The starting design was a 66-residue minibinder with three helices, modelled against a strand-rich face of 2-C-methyl-D-erythritol 2,4-cyclodiphosphate synthase from Actinomycetota.

Target sequence: MRIGTGFDIHRHKSDIDLFIGTVKIEGPGFIAHSDGDIVAHALIDALLGTVALGDIGDFFPSDDEKWSNASGEELVLIIKDKVYEAGLNIENIDVIVLSNIVNISSIKEKIKTSIAELLEIPPSVVSIKGKTTDGYGVLGEEEASASFVTVLGSIN

Starting binder sequence: MNEFAEMYLALFGPPDPNDPEDQRIFDEAVDLYDRAMRDGDDDPGERMAAAQRLLLKKLERRRQQQ

Folding the sequences together gives this model.
Amino acid sequence: MRIGTGFDIHRHKSDIDLFIGTVKIEGPGFIAHSDGDIVAHALIDALLGTVALGDIGDFFPSDDEKWSNASGEELVLIIKDKVYEAGLNIENIDVIVLSNIVNISSIKEKIKTSIAELLEIPPSVVSIKGKTTDGYGVLGEEEASASFVTVLGSIN
Amino acid sequence: MNEFAEMYLALFGPPDPNDPEDQRIFDEAVDLYDRAMRDGDDDPGERMAAAQRLLLKKLERRRQQQ
Repeated sequence: MRIGTGFDIHRHKSDIDLFIGTVKIEGPGFIAHSDGDIVAHALIDALLGTVALGDIGDFFPSDDEKWSNASGEELVLIIKDKVYEAGLNIENIDVIVLSNIVNISSIKEKIKTSIAELLEIPPSVVSIKGKTTDGYGVLGEEEASASFVTVLGSIN
Repeated sequence: MNEFAEMYLALFGPPDPNDPEDQRIFDEAVDLYDRAMRDGDDDPGERMAAAQRLLLKKLERRRQQQ
């Protein structure tokens, strides 16, 4: 068994569409080069980590205009093909979303279903947890949200 | 510096030097992450779950300090 992890954090901004775990959600979106989907981006890093293929920046450099408007969904699908070609079998995925702005409880089933469909795995192996910092720290002071993703898997 | 430590510091800043339990939570979680990522680890999933429980413990401690 192998483990990969990913972490992403972005500030929110009004008048930008909000995507979390490839799901479009009501609320202020993220300041980012792409859609800023903190769950999708952390998931990509976690997937790559299980097979030791690097990180999101190795595949989608922030200074490359090709990716400046790419959705988290598009990037996840590209990385899925690469990690499955490397022989990854996903055992389970655990997602923590830290947000004082987005109510994860109301959307976690949608995020769970979306991730499971994209990765072609059962929803029963995907867990989504939402937590707040109650306004403390950088997430409260900077109006930011973060995600930490863990993937457990094996390699053929 | 490992990726878990970078995440922790971005979320919470450095541990409070006047709170030994705060420092222990950080140090132990980082150590569990490092062990989970090593080749030959017999249960990396359980070590990562333990590290996550320490992260949640840090969040709970902040709430109680209000």

Binder helix 1 lay over the target's Phe7 and Phe148, and helix 2 met Ile3 and Thr5. Helix 3 ran from the target's Met1 across Ile96 to the loop carrying Asp134. All structures and binding effects here were computed, and none was measured.

Round 1 made G45F and M48Q in helix 3. Gly45 had only grazed the target's Ile3 and Leu152, while Met48 lay against Ile3, Thr5, Phe148 and Thr150. The result was a predicted loss, with no reliable placement of the binder. The added ring may have lacked room, or the amide may have suited a largely nonpolar patch poorly.

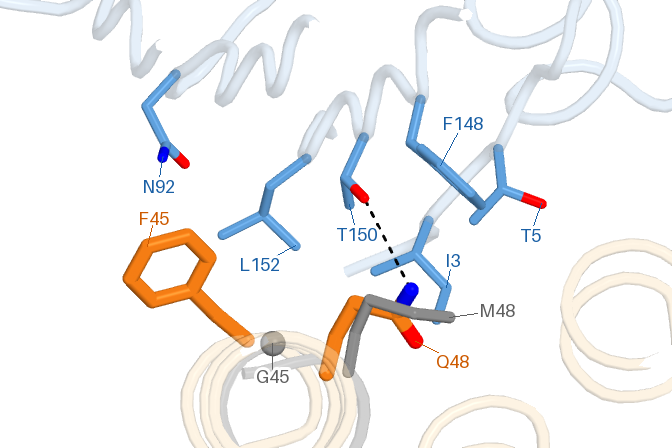
G45F and M48Q near the target's Ile3, Phe148 and Leu152, with old side chains gray, new ones orange and target residues blue. These views use one predicted model apiece and draw its polar contacts as dashes; the description keeps to bonds found in a majority of the models.

Round 2 combined M7F, Q23V and R63K. Met7 had touched the target's Phe7 and Phe148, and Gln23 had no lasting contact. Arg63 formed a salt bridge with target Asp134 and a hydrogen bond to the Thr132 backbone. The variant was predicted to bind better and became the incumbent.

The binder's new Phe7 kept methionine's partners and added Ala146 and Ser147, although binder Ala10 and Leu11 lost touch with target Phe7. Lys63 preserved arginine's interactions and added Thr133, while Val23 stayed out of contact. Broader coverage by an aromatic ring is a plausible explanation, but no mutation was tested alone.

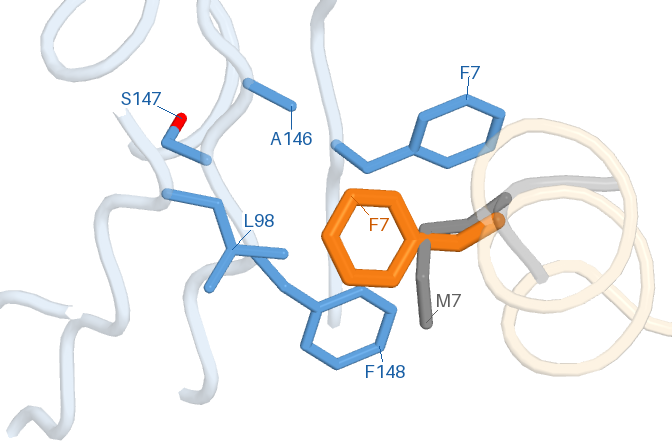
M7F beside the target's Phe7, Ala146, Ser147 and Phe148.

Round 3 tried M48F and K63P. Met48 sat on the target's Ile3, Phe148 and Thr150, and Lys63 engaged the Thr132 to Asp134 loop. The calculation strongly disfavored the pair and gave no dependable complex. Proline removes the positive charge and tends to break helices, and a rigid ring might not fit where flexible methionine did.

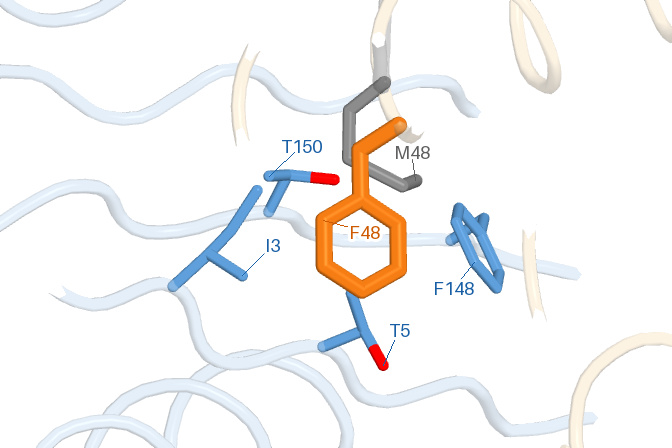
M48F among the target's Ile3, Thr5, Phe148 and Thr150.

In round 4, E6P and A10V altered helix 1, where Glu6 rested on target Phe7 and Ala10 brushed Ile9 and Val138. Predicted binding was worse, and the binder's position became uncertain. Proline and β-branched valine both suit helices less well than the residues they replaced, so the helix itself may have suffered.

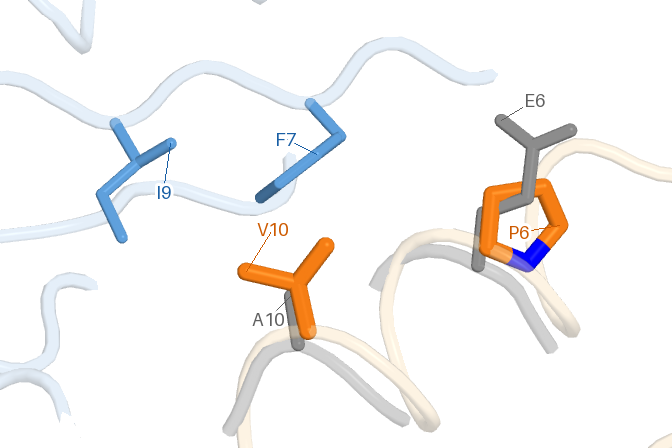
E6P and A10V near the target's Phe7 and Ile9.

Round 5 introduced F12L and R62K. Phe12 had no persistent target contact, and Arg62 only skimmed target Gly137. A large predicted gain made this the incumbent.

Neither new side chain held a steady contact, so local interactions did not explain the gain. Elsewhere, binder Phe4 reached target Phe7, binder Phe7 reached Leu98, and Leu11 reached Ala146. Binder Glu3 lost its hydrogen bond to Thr5 but also left the vicinity of the like-charged Asp45. Helix 1 may have settled into a better position.

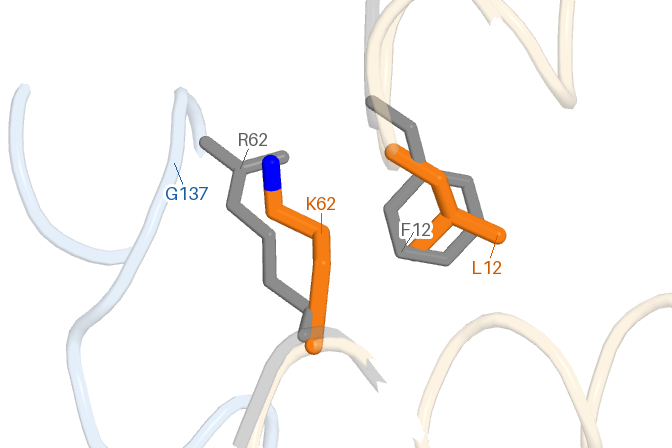
F12L and R62K, shown with the target's Gly137.

Round 6 paired Q52L with L55F. Gln52 had hydrogen-bonded to the target's Asp94 and Thr150 while lying against Ile96 and Phe148, and Leu55 made only glancing contact with Phe148. Predicted binding was essentially unchanged, so the incumbent stayed. Leu52 kept the nonpolar contacts without the hydrogen bonds, and Phe55 reached target Leu98. A cost at one position may have offset a benefit at the other.

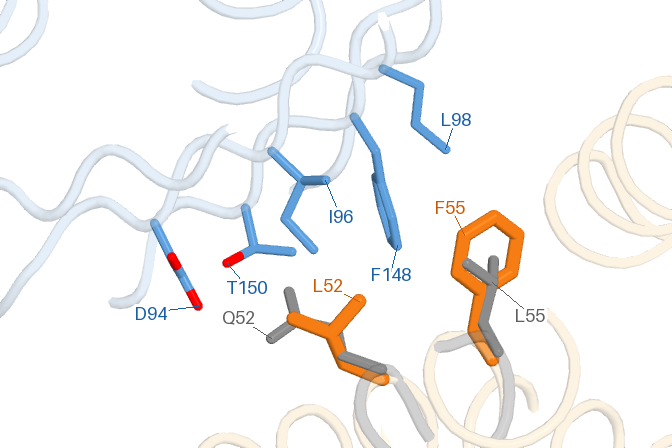
Q52L and L55F over the target's Asp94, Ile96, Leu98, Phe148 and Thr150.

Round 7 made L11I and P44L. Leu11 lay against the target's Leu139 and Ala146, and Pro44 against Met1 and Ile3. This variant was predicted to bind much worse and could not be placed with confidence. Both replacements were nonpolar, which suggested that shape mattered: isoleucine branches nearer the backbone, and proline may help define the start of helix 3.

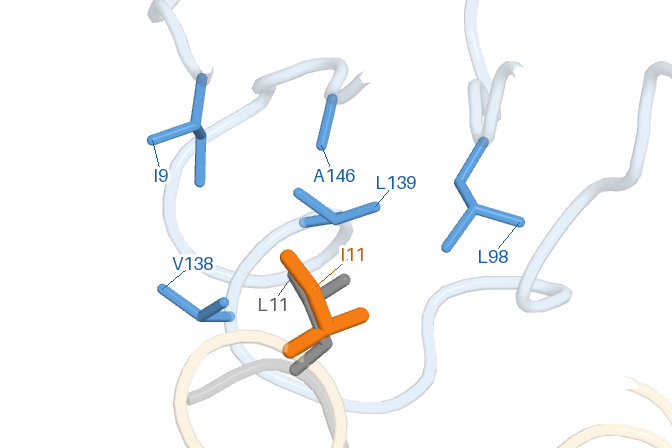
L11I near the target's Ile9, Leu139 and Ala146.

Round 8 tested F7I and L11V. Binder Phe7 had spanned the target's Phe7, Leu98, Ala146, Ser147 and Phe148, with Leu11 alongside on Leu139 and Ala146. The outcome was a large predicted loss. Of those partners, Ile7 kept only Phe7 and Phe148, while Val11 shifted to target Phe7 and Leu98. Binder Gln52 also lost its bond to Asp94. The smaller, β-branched side chains probably left the surface around Ala146 poorly covered.

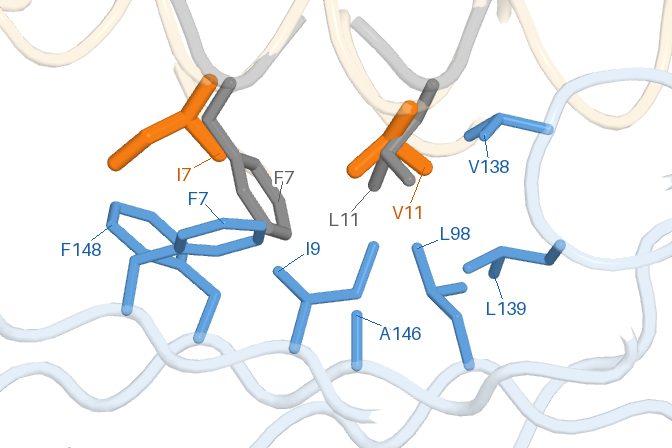
F7I and L11V against the target's Phe7, Leu98, Leu139, Ala146 and Phe148.

Round 9 brought together M37L, M48N and Q52H. Both methionines touched target Ile3, Met48 also touched Thr150, and Gln52 bonded to Asp94 and Thr150. The calculation weighed heavily against the set, leaving the binding geometry unresolved. Asparagine is short and polar for the Ile3 patch, and histidine may not reproduce glutamine's bonding, though the effects could not be separated.

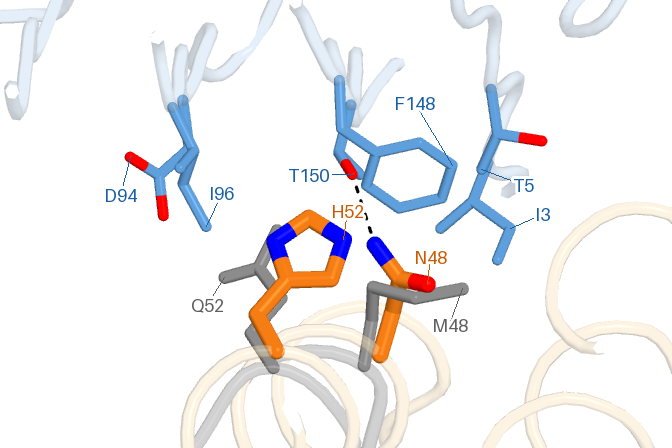
M48N and Q52H near the target's Ile3, Asp94, Phe148 and Thr150.

Round 10 applied Y33N, P44G and L59S. Tyr33 had packed against and hydrogen-bonded to target Thr5, Pro44 covered Met1 and Ile3, and Leu59 met Lys131 and Thr133. Predicted binding fell sharply, and no trustworthy arrangement emerged. Every mutation shrank a contacting side chain, which likely removed packing at widely spaced points.

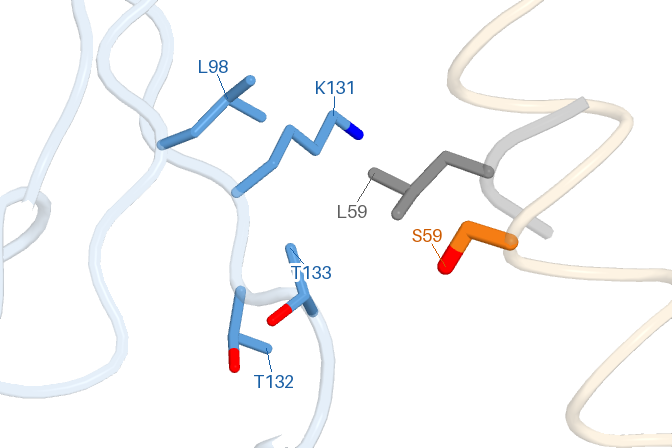
L59S, laid onto the incumbent's pose, near the target's Leu98, Lys131 and Thr133.

In round 11 the mutations were E3F and K63Y. Glu3 leaned on target Phe7, while Lys63 bonded to the Thr132 backbone and lay along Thr133 and Asp134. The pair was strongly disfavored by the calculation, with no settled binding mode. As in round 3, a positive side chain beside an acidic loop residue was gone, but the ring at position 3 could also have been responsible.

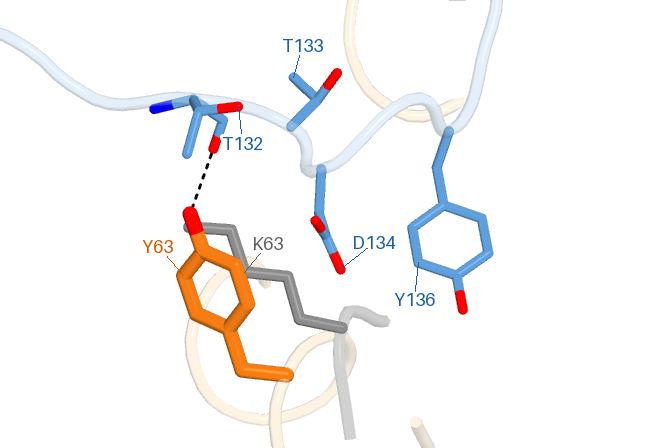
K63Y by the target's Thr132, Thr133, Asp134 and Tyr136.

Round 12 combined F4Y, F7N and Y33H. Both binder phenylalanines sat on the target's Phe7 and Phe148, and Tyr33 bonded to Thr5. A steep predicted loss followed, and the complex was poorly defined. Polar groups may have been costly to bury against the target's rings, and histidine lacks tyrosine's reach.

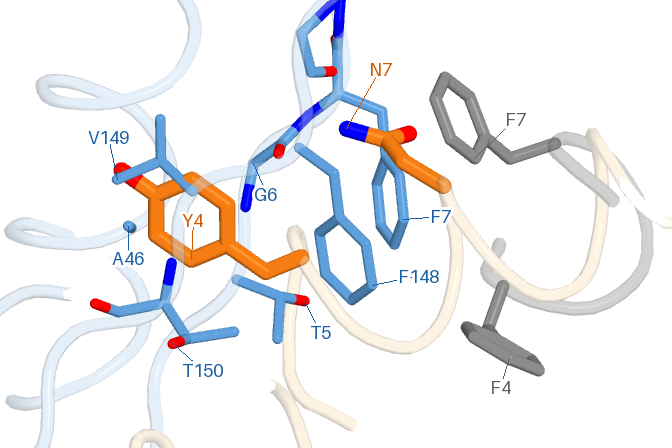
F4Y and F7N, laid onto the incumbent's pose, near the target's Thr5, Phe7 and Phe148.

Round 13 made L11E and Y33H, replacing the leucine on target Leu139 and Ala146 and the tyrosine on Thr5. The variant was predicted to bind far worse and had no convincing placement. A carboxylate would be expected to fare badly among nonpolar neighbours, although Y33H, shared with round 12, may have contributed.

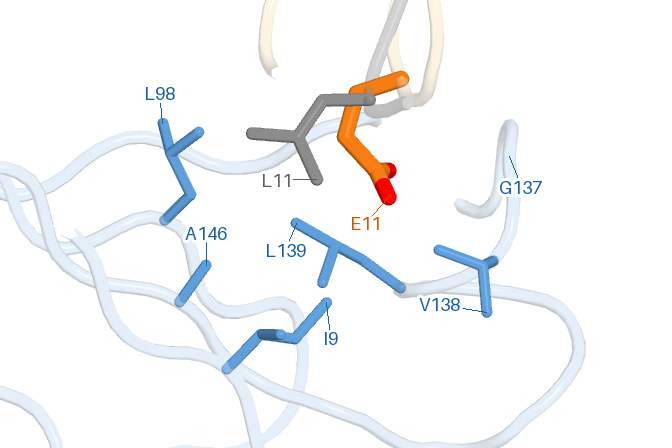
L11E among the target's Ile9, Val138, Leu139 and Ala146.

Round 14 tried F7I, P44Y and Q66Y. Binder Phe7 covered the patch around target Phe148, Pro44 touched Met1 and Ile3, and Gln66 rested on Tyr136. The predicted loss was large, and the binder's location was again unclear. This echoed earlier losses involving positions 7 and 44, so little could be inferred about Tyr66.

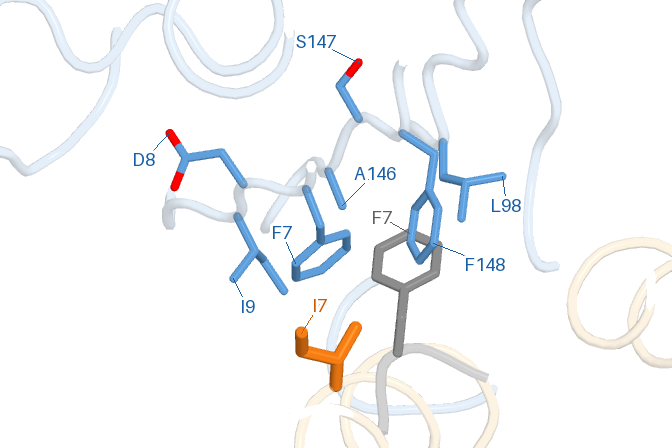
F7I near the target's Phe7, Leu98, Ala146 and Phe148.

Round 15 paired L55F with L59V. Leu55 was only marginally in contact with target Phe148, and Leu59 lay on Lys131 and Thr133. The calculation favored this variant, and it became the incumbent.

Phe55 packed against the target's Leu98 and Phe148. Val59 also met Leu98, and a backbone hydrogen bond linked it to Tyr136. Binder Phe7 gave up its Leu98 contact, and Gln52 its bond to Asp94. The larger ring and smaller neighbour may have fitted together around Leu98, but since L55F had brought no net gain alongside Q52L, it could not be credited alone.

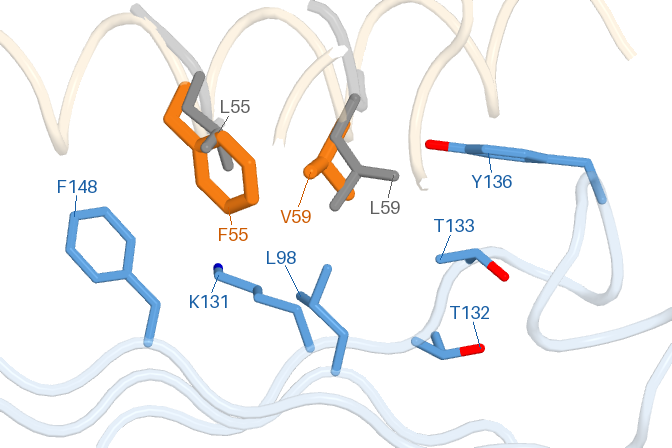
L55F and L59V around the target's Leu98, Tyr136 and Phe148.

Round 16 made D41A and Q52L. Asp41, in a binder loop, had no regular target contact, while Gln52 lay on Ile96 and Phe148 and bonded to Thr150. The result was a predicted loss, so the incumbent was kept. Ala41 remained out of contact, Leu52 touched Asp94, Ile96 and Phe148 without hydrogen bonding, and Phe55 lost Phe148. Losing the polar bond may have been costly, consistent with the trade-off suggested in round 6, though an effect of D41A on the loop remained possible.

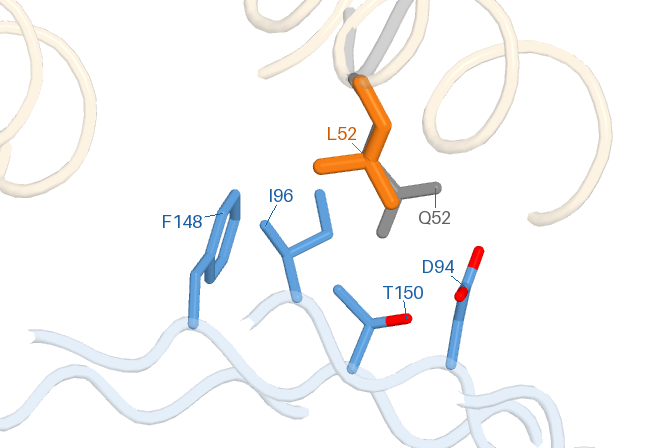
Q52L among the target's Asp94, Ile96, Phe148 and Thr150.

The best design overall came from round 15 and carried M7F, F12L, Q23V, L55F, L59V, R62K and R63K. It was predicted to bind much better than the start, with a confidently modelled interface in which binder Leu12 and Lys62 now also touched target Tyr136.

Final binder sequence: MNEFAEFYLALLGPPDPNDPEDVRIFDEAVDLYDRAMRDGDDDPGERMAAAQRLFLKKVERKKQQQ

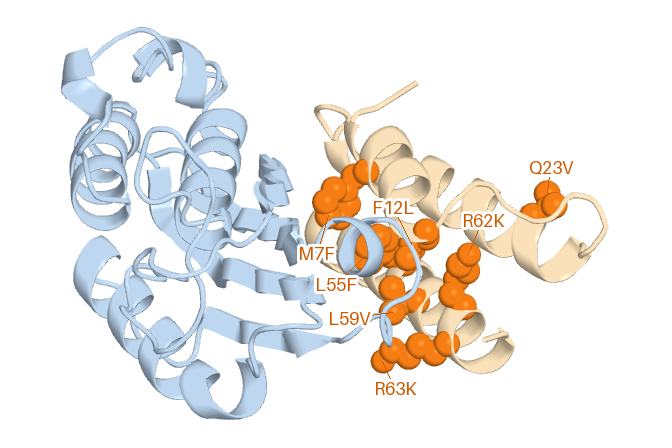
The final complex, with the target pale blue, the binder pale orange and side chains that differ from the start as orange spheres.

For this target, the predictions favor a binder that covers the exposed strands with well-fitted nonpolar side chains. That means phenylalanines at binder positions 4 and 7 over target Phe7 and Phe148, leucine at 11 toward Leu139 and Ala146, and Phe55 with Val59 around Leu98. At the other end, they favor keeping binder Met37 and Met48 on Ile3, and Pro44 by Met1. The preferred polar anchors are binder Tyr33 to Thr5, Gln52 to Thr150, and a long, positive side chain at 63 reaching the Thr132 backbone near Asp134.

The predictions argue against smaller, β-branched or polar replacements at 7 and 11, polar or aromatic replacements at 48, new prolines within helices, and trading the polar anchors for nonpolar bulk. Because mutations always came in groups, these preferences are firmer for the combinations than for any single residue.